Nanobody variants against a cupin type-2 domain-containing protein

The target is a cupin type-2 domain-containing protein, or possibly one domain of it.

Target sequence: MSAASALPSPESTTPPQILLGHKFAPAYSYPSPNVPGKSLVALVVDYEPGAKTPPHRHGSTFVVAYVLSGAVRSQVNDEEVKVYHAGESWSEAPGVYHNVSENASATEPAKFIATFLVDSDYKELVTFDCEACKIAKDVLSVEGKKNQLEG

Starting nanobody, numbered sequentially along the chain: QVQLQESGGGLVQAGGSLRLSCAKSGRSLFLLLMGWFRQAPGKEREFVAAIITLFGITNYADSVKGRFTILRDKGMNTAYLQMNSLEPEDTAVYYCAAARGFDSTTFKAEFWGQGTQVTVSS

In silico complex, binder last:
């Protein structure tokens, strides 16, 4: 019996900690034929109870979010903090700061779809304002010099 | 279906550099999580690097921090592993791995490449 020669395949590693309590799945990606050079890209986001996304920006991207289930607390710039329920939506103009994005419930999950109108040559849709997020953004440099600062 | 193909492996002297590429083919949906694993003879497959493609968030094994860089192209069809300051201990088969989505507990690869050999001679 040769069972001793079969190594189990590693299935996973620990995901980065700044997105705790999140599940992300791609929903769609389509080039827009009537707005050349732009695409509609969408993600489904599942928030476990109490989950939060750190404050962030979407650069030059226009974002529309639509709540599928549960309740999401959201604040763009200094606007009123609001809670959005299933069937409700909000938008984020290019350049705004998404100050609060979180599950409004400590006990129930929430789910929403975010659609991005973005340049078709995009490399990222979210830029975080924290030092860890800055370091990760810098690691994507082709020069590679800033990767050594993570180490 | 989605298929991953690695390229860029080969023989290199210690201190040298290589760039591995992982090309996605198949369906057009993008992959939110891409990464690299490696397996040396007689060892278990180990994590090397990963990227959450749309957020630009990277994670590296301690043994490669500062020497390896994971990169991606626009449109998210190709990931790269730039390997600098290579050491004989980096000799392994390198596997590209990816997933459409992820959750906070695991990088559970849905797709694996066939592997590319990297050999670092002293």

All structures here are computed, and every statement about binding rests on a prediction for the modelled interface, not on a measurement.

The first variant changes the binder's Gly101 to Glu, in CDR3, and ranks better than the starting design. The glycine only grazes the target's Phe24, Ala25 and Pro26, whereas the glutamate rests against Ala25. It forms no salt bridge, so the benefit may come from filling space or stiffening the loop. The pose also shifts, moving the binder's Arg72 against the target's Glu124. Glu101 is carried forward.

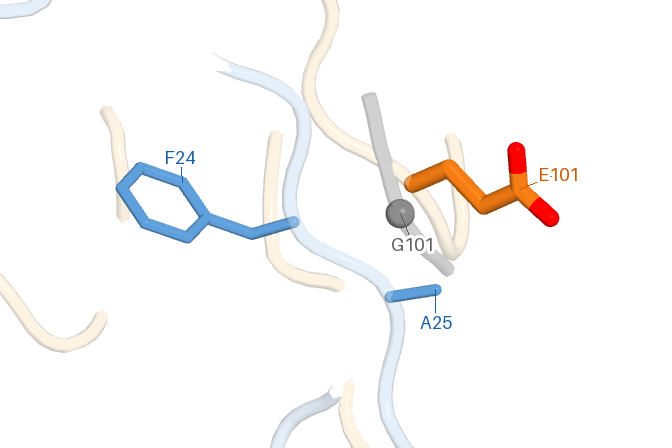
Gly101 to Glu near the target's Phe24 and Ala25, with the old side chain in gray, the new one in orange and target residues in blue. Throughout, dashed lines are the polar contacts of just the one model drawn; some don't hold up in repeat predictions, and the text doesn't count them.

Changing Thr105 to Arg, also in CDR3, brings a predicted gain. The threonine has no lasting contact with the target, but the long, positively charged arginine reaches the target's Glu48 and forms a salt bridge. That charge pair is the likely reason, and Arg105 joins the best design so far.

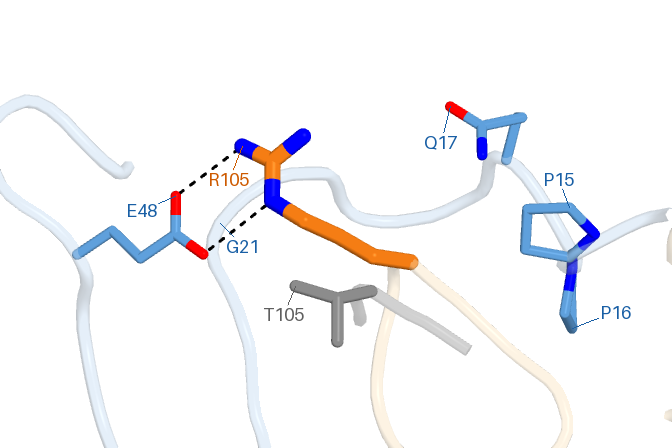
Thr105 to Arg, shown with the target's Pro15, Pro16, Gln17, Gly21 and Glu48.

With Phe102 to Trp, the binder is predicted to bind more weakly. Either CDR3 ring lies against the target's Leu19, His22 and Phe24, and the backbone hydrogen bond to Phe24 persists. The larger ring thus finds no new partner, while the pose shifts and the salt bridge with the target's Lys23 passes from the binder's Asp103 to Glu101. These contacts do not clearly explain the loss. Phe102 stays for now.

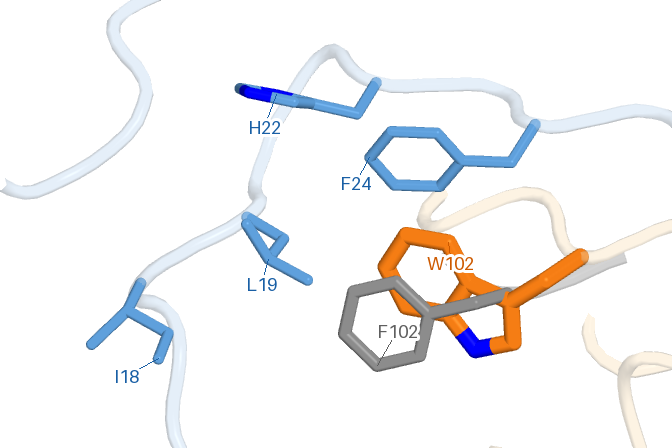
Phe102 to Trp among the target's Ile18, Leu19, His22 and Phe24.

The next variant pairs Leu32 to Gly in CDR1 with Asp103 to Leu in CDR3, and ranks far worse. It yields no reliable model of the complex, so only the old contacts can be read. Leu32 covers a hydrophobic patch formed by the target's Phe24, Ala25, Pro26 and Leu43, which glycine has no side chain to fill. Asp103 forms a salt bridge with the target's Lys23, which leucine cannot do. Either loss could matter, and neither edit is kept.

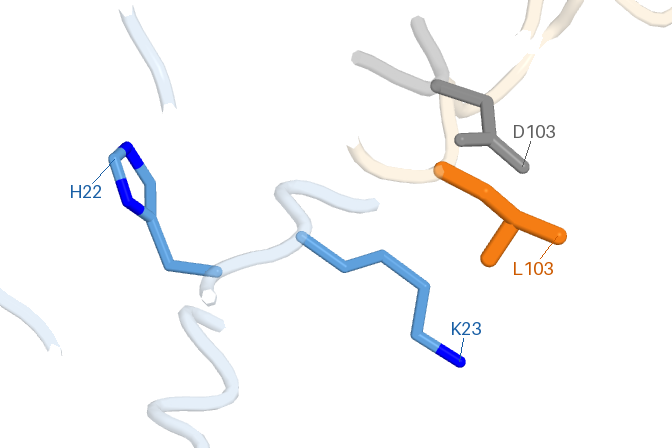
Asp103 to Leu beside the target's His22 and Lys23.

Made together, Phe30 to Met, Ile52 to Leu, Leu54 to His and Phe102 to Trp are expected to help. In CDR1, Met30 keeps the phenylalanine's contact with the target's Pro26 but gives up Val41 and Leu43. In CDR2, residue 52 trades the target's Ile18 for Phe24. His54 retains the leucine's packing against Tyr122 and Leu125 and its backbone pairing with Leu125 and Val126, and its polar ring adds a hydrogen bond to the backbone of Lys123. Trp102 now also reaches Pro16, and the backbone of the binder's Phe55 bonds to the target's Glu124.

The richer hydrogen bonding around CDR2 is a plausible cause, though no single edit can take the credit. All four are carried forward, including the tryptophan that ranked worse on its own.

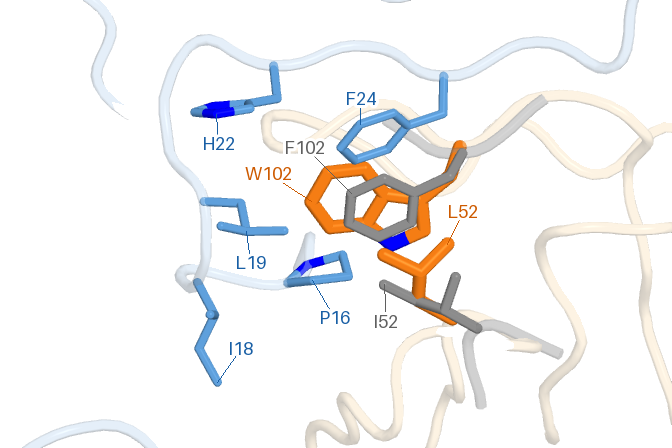
Phe102 to Trp and Ile52 to Leu, with the target's Pro16, Ile18, Leu19, His22 and Phe24.

Asn59 to Ile, in CDR2, leaves the ranking about where it was. The asparagine touches the target's Pro16, while in a shifted pose the isoleucine meets Ala136 and Leu140. The binder's Trp102 meanwhile loses the target's Leu19 and His22, so the new hydrophobic contact may simply be offset. The best design so far keeps Asn59.

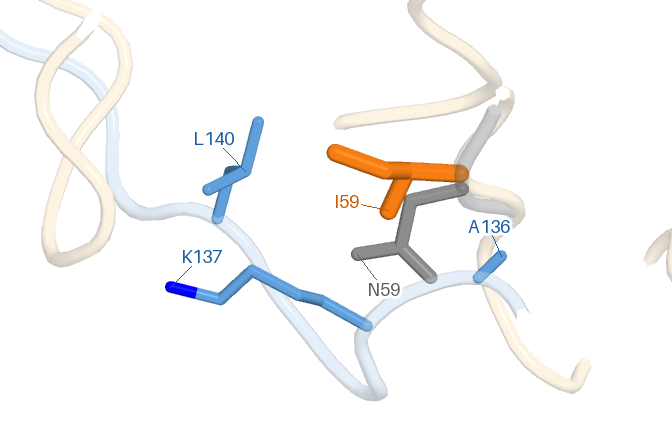
Asn59 to Ile near the target's Ala136, Lys137 and Leu140.

Combining Phe55 to Tyr in CDR2 with Phe107 to Ile in CDR3 gives a large predicted loss. Phe55 sits among the target's Phe24, Leu43, Val126 and Phe128. Tyrosine stays there but loses Leu43 and the backbone hydrogen bond to Glu124, and the neighboring His54 lets go of the target's Lys123 backbone. A hydroxyl may be hard to accommodate in such nonpolar surroundings. Phe107 only brushes the target's Pro15 and Ile107 has no stable contact, but that edit could still contribute. Both are dropped.

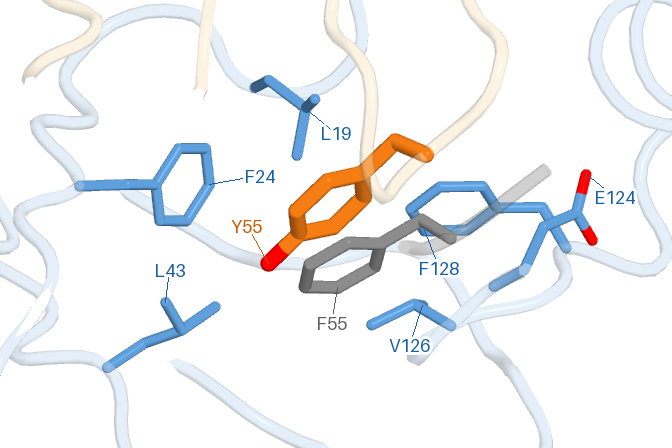
Phe55 to Tyr among the target's Leu19, Phe24, Leu43, Glu124, Val126 and Phe128.

A variant carrying Met30 to Leu, His54 to Leu, Glu101 to Asp and Trp102 to Phe ranks worse. Leu30 and Asp101 touch the same target residues as before, Pro26 and Ala25 respectively, and Phe102 loses only Pro16. The largest change is at 54, where leucine holds on to the target's Leu125 but loses Tyr122 and the hydrogen bonds to Lys123 and Val126. That makes the missing histidine a reasonable suspect, although it is not isolated. None of these edits is kept.

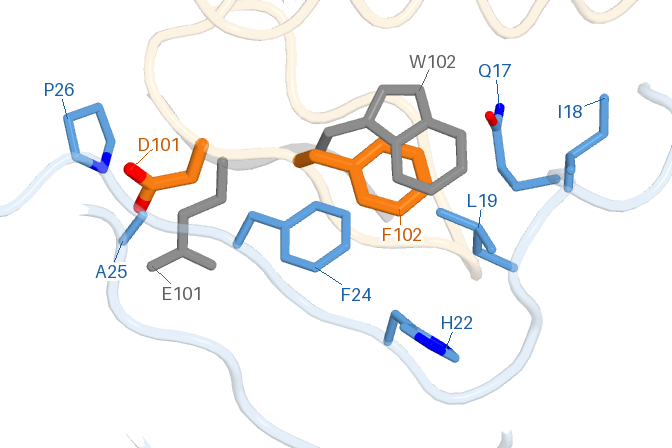
Trp102 to Phe and Glu101 to Asp along the target's Gln17, Ile18, Leu19, His22, Phe24, Ala25 and Pro26.

With Asn59 to Trp, Ser104 to Val, Phe107 to Ile and Glu110 to Gln, the binder is predicted to bind much more weakly. Trp59 spreads along the target's Thr13 to Pro16, Ile107 touches Pro15, and residue 110 stays clear of the target. In CDR3, Ser104 had hydrogen-bonded to the backbone of the target's Gly21 and His22. Valine has no hydroxyl and makes only nonpolar contact with Pro15 and Leu20. CDR2 also loses its bonds to Lys123 and Glu124. The added packing apparently cannot make up for these losses, and the variant is set aside.

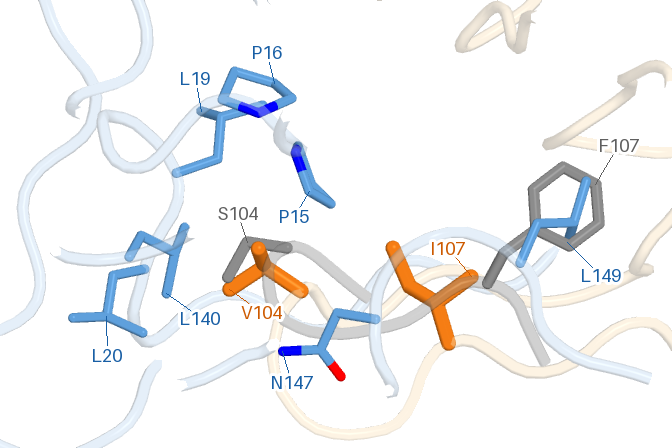
Ser104 to Val and Phe107 to Ile, with target residues including Pro15, Pro16, Leu19 and Leu20.

Leu32 to Ile together with Ser104 to Lys is expected to hurt badly. Isoleucine, which branches closer to the backbone, keeps the target's Phe24 and Pro26 but misses Ala25 and Leu43. Lysine loses all of the serine's contacts, which suggests that a long, charged side chain does not fit beside the target's Leu20, Gly21 and His22. Several CDR2 hydrogen bonds go as well. The blame cannot be divided, and both Leu32 and Ser104 remain.

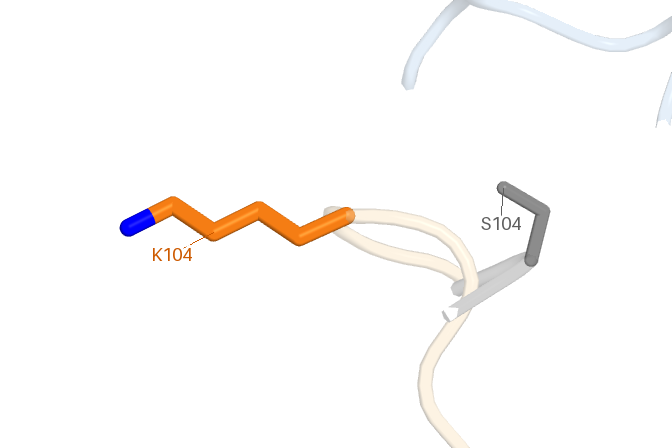
Ser104 to Lys, with no target residue close enough to be drawn.

Returning Trp102 to Phe on its own makes no real difference to the ranking. The phenylalanine keeps the target's His22 and Phe24, including the backbone hydrogen bond, and exchanges Pro16 and Leu19 for Ile18. Either ring seems to serve in this setting, so the tryptophan probably does not account for the gain of the variant that brought it in, or its reversal for the later loss. The best design so far still has Trp102.

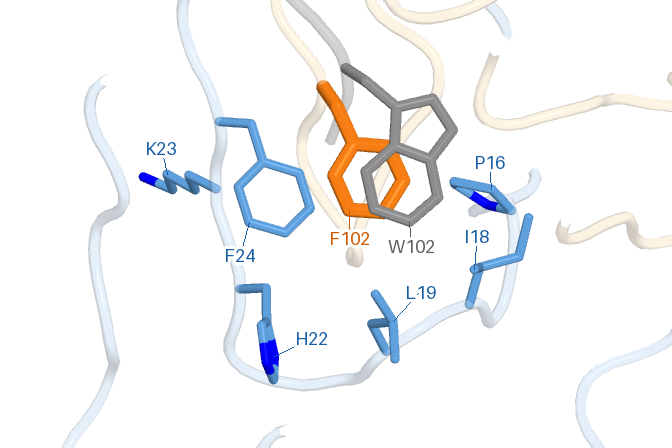
Trp102 to Phe beside the target's Pro16, Ile18, Leu19, His22, Lys23 and Phe24.

Trp102 to Leu with Glu110 to Ile ranks far worse, and no dependable pose is found. Glu110 has no persistent target contact to lose, whereas Trp102 lies against the target's Pro16, Leu19, His22 and Phe24. A smaller, nonaromatic side chain may cover that surface poorly, though an effect of Ile110 on the shape of CDR3 cannot be excluded. Neither edit is taken up.

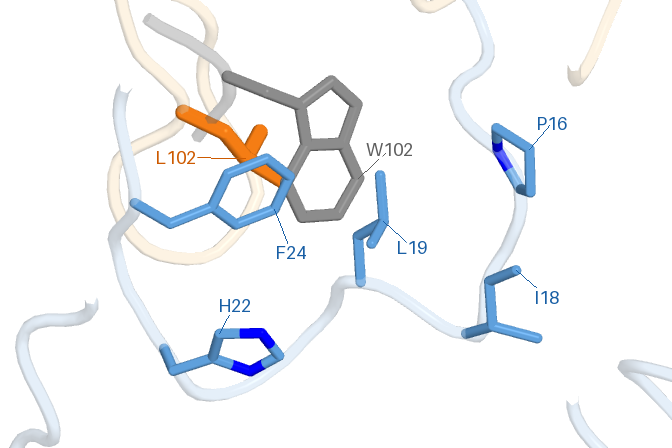
Trp102 to Leu, shown with the target's Pro16, Ile18, Leu19, His22 and Phe24.

Changing Leu33 to Glu in CDR1 and Ile57 to Val in CDR2 gives a predicted gain. Residue 33 has no regular contact with the target before or after. The shorter Val57 keeps the target's Phe128 and touches Leu19 in place of Ile18. A slightly different seating of the loops may be involved, but the contacts do not settle the cause. Both edits are carried forward.

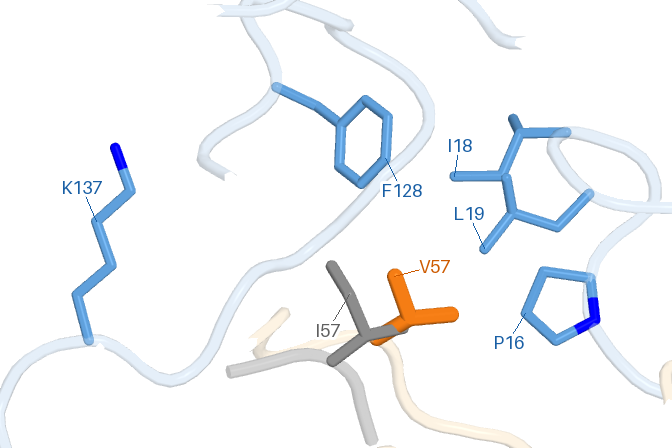
Ile57 to Val near the target's Pro16, Ile18, Leu19, Phe128 and Lys137.

The combination of His54 to Gly and Glu101 to Asp is predicted to bind more weakly. Glycine preserves the backbone pairing with the target's Leu125 and Val126, but the packing against Tyr122 and Leu125 and the hydrogen bond to Lys123 go with the ring. Asp101 still touches Ala25. The contacts point toward the histidine, yet both losing variants that remove it also carry Asp101, so the effects cannot be separated. His54 and Glu101 stay.

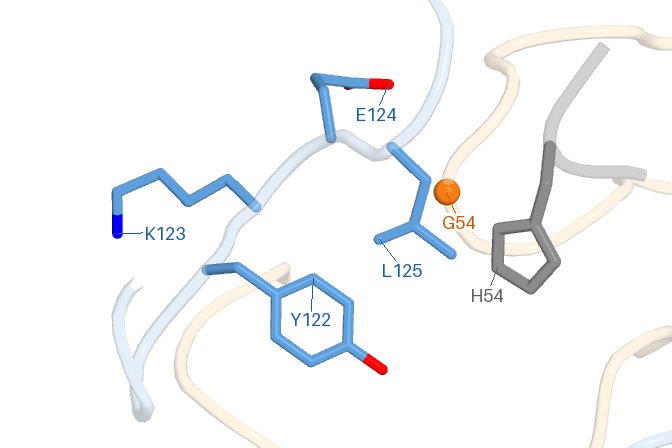
His54 to Gly alongside the target's Tyr122, Lys123, Glu124 and Leu125.

Applying Leu52 to Phe, Phe55 to Asn, Gly56 to Leu and Ser104 to Tyr brings a large predicted loss, with no trustworthy pose to inspect. The polar Asn55 removes the ring from the target's hydrophobic cluster of Phe24, Leu43, Val126 and Phe128. The other edits add bulk where Leu52 meets Phe24, where Gly56 skims Glu124 and where Ser104 bonds to Gly21 and His22. Any of these could disrupt the fit, and all are discarded.

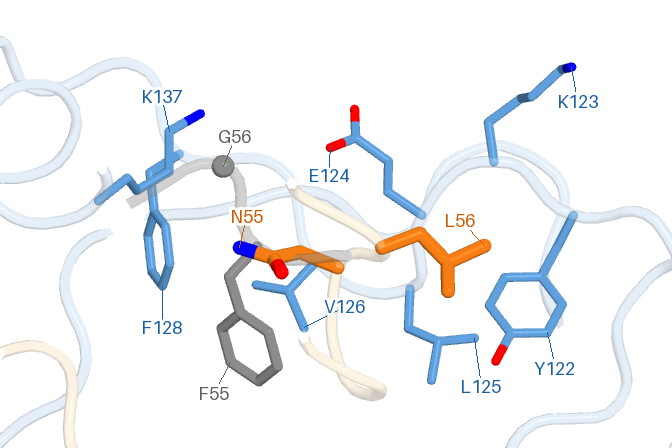
Phe55 to Asn and Gly56 to Leu, with target residues including Tyr122, Glu124, Leu125, Val126 and Phe128.

The edit Phe107 to Tyr ranks worse. Neither ring holds a contact with the target, but the pose shifts and the binder's framework Arg72 loses its salt bridge with the target's Glu124. The effect is presumably indirect, perhaps through the way CDR3 folds, and Phe107 is retained.

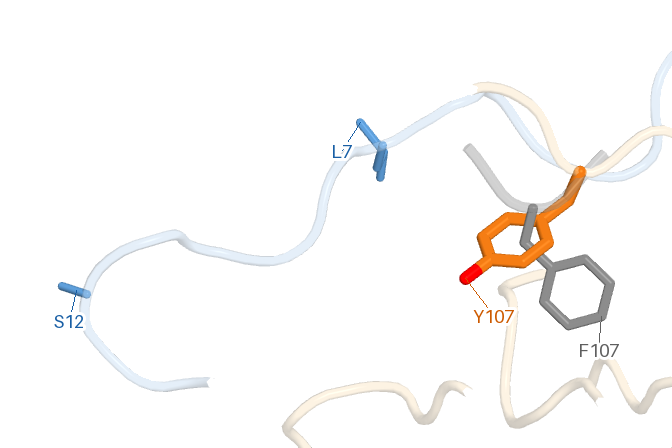
Phe107 to Tyr, shown with the target's Leu7 and Ser12.

The best design overall carries Phe30 to Met, Leu33 to Glu, Ile52 to Leu, Leu54 to His, Ile57 to Val, Gly101 to Glu, Phe102 to Trp and Thr105 to Arg. It ranks far better than the starting design, and its interface is predicted with confidence.

Final sequence: QVQLQESGGGLVQAGGSLRLSCAKSGRSLMLLEMGWFRQAPGKEREFVAAILTHFGVTNYADSVKGRFTILRDKGMNTAYLQMNSLEPEDTAVYYCAAAREWDSRTFKAEFWGQGTQVTVSS

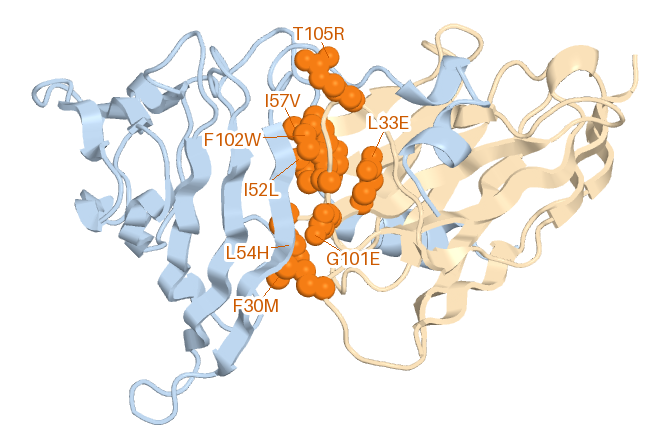
The whole final complex, with the target in pale blue, the binder in pale orange and the side chains that differ from the start as orange spheres.

Against this target, the predictions favor a binder that covers the hydrophobic surface around the target's Phe24 and Leu43 and hydrogen-bonds to the backbone on either side. On the binder, that means Leu32 and Phe55 at the center, aliphatic side chains at 52 and 57, and an aromatic ring, Phe or Trp, at 102. A small hydroxyl side chain at 104 suits the target's Gly21 and His22, and histidine at 54 suits the stretch from Tyr122 to Val126. Around these, the predictions favor Glu over Gly at 101 and arginines at 105 and 72 to pair with the target's Glu48 and Glu124.

The changes to avoid are shrinking or rebranching Leu32, adding polarity at 55, enlarging Ser104 and removing the ring at 54 or 102, although each was tested only alongside other edits. Extra hydrophobic contact at 59 brings no predicted benefit, and Phe107 is best left alone even though it makes no lasting contact in the final design.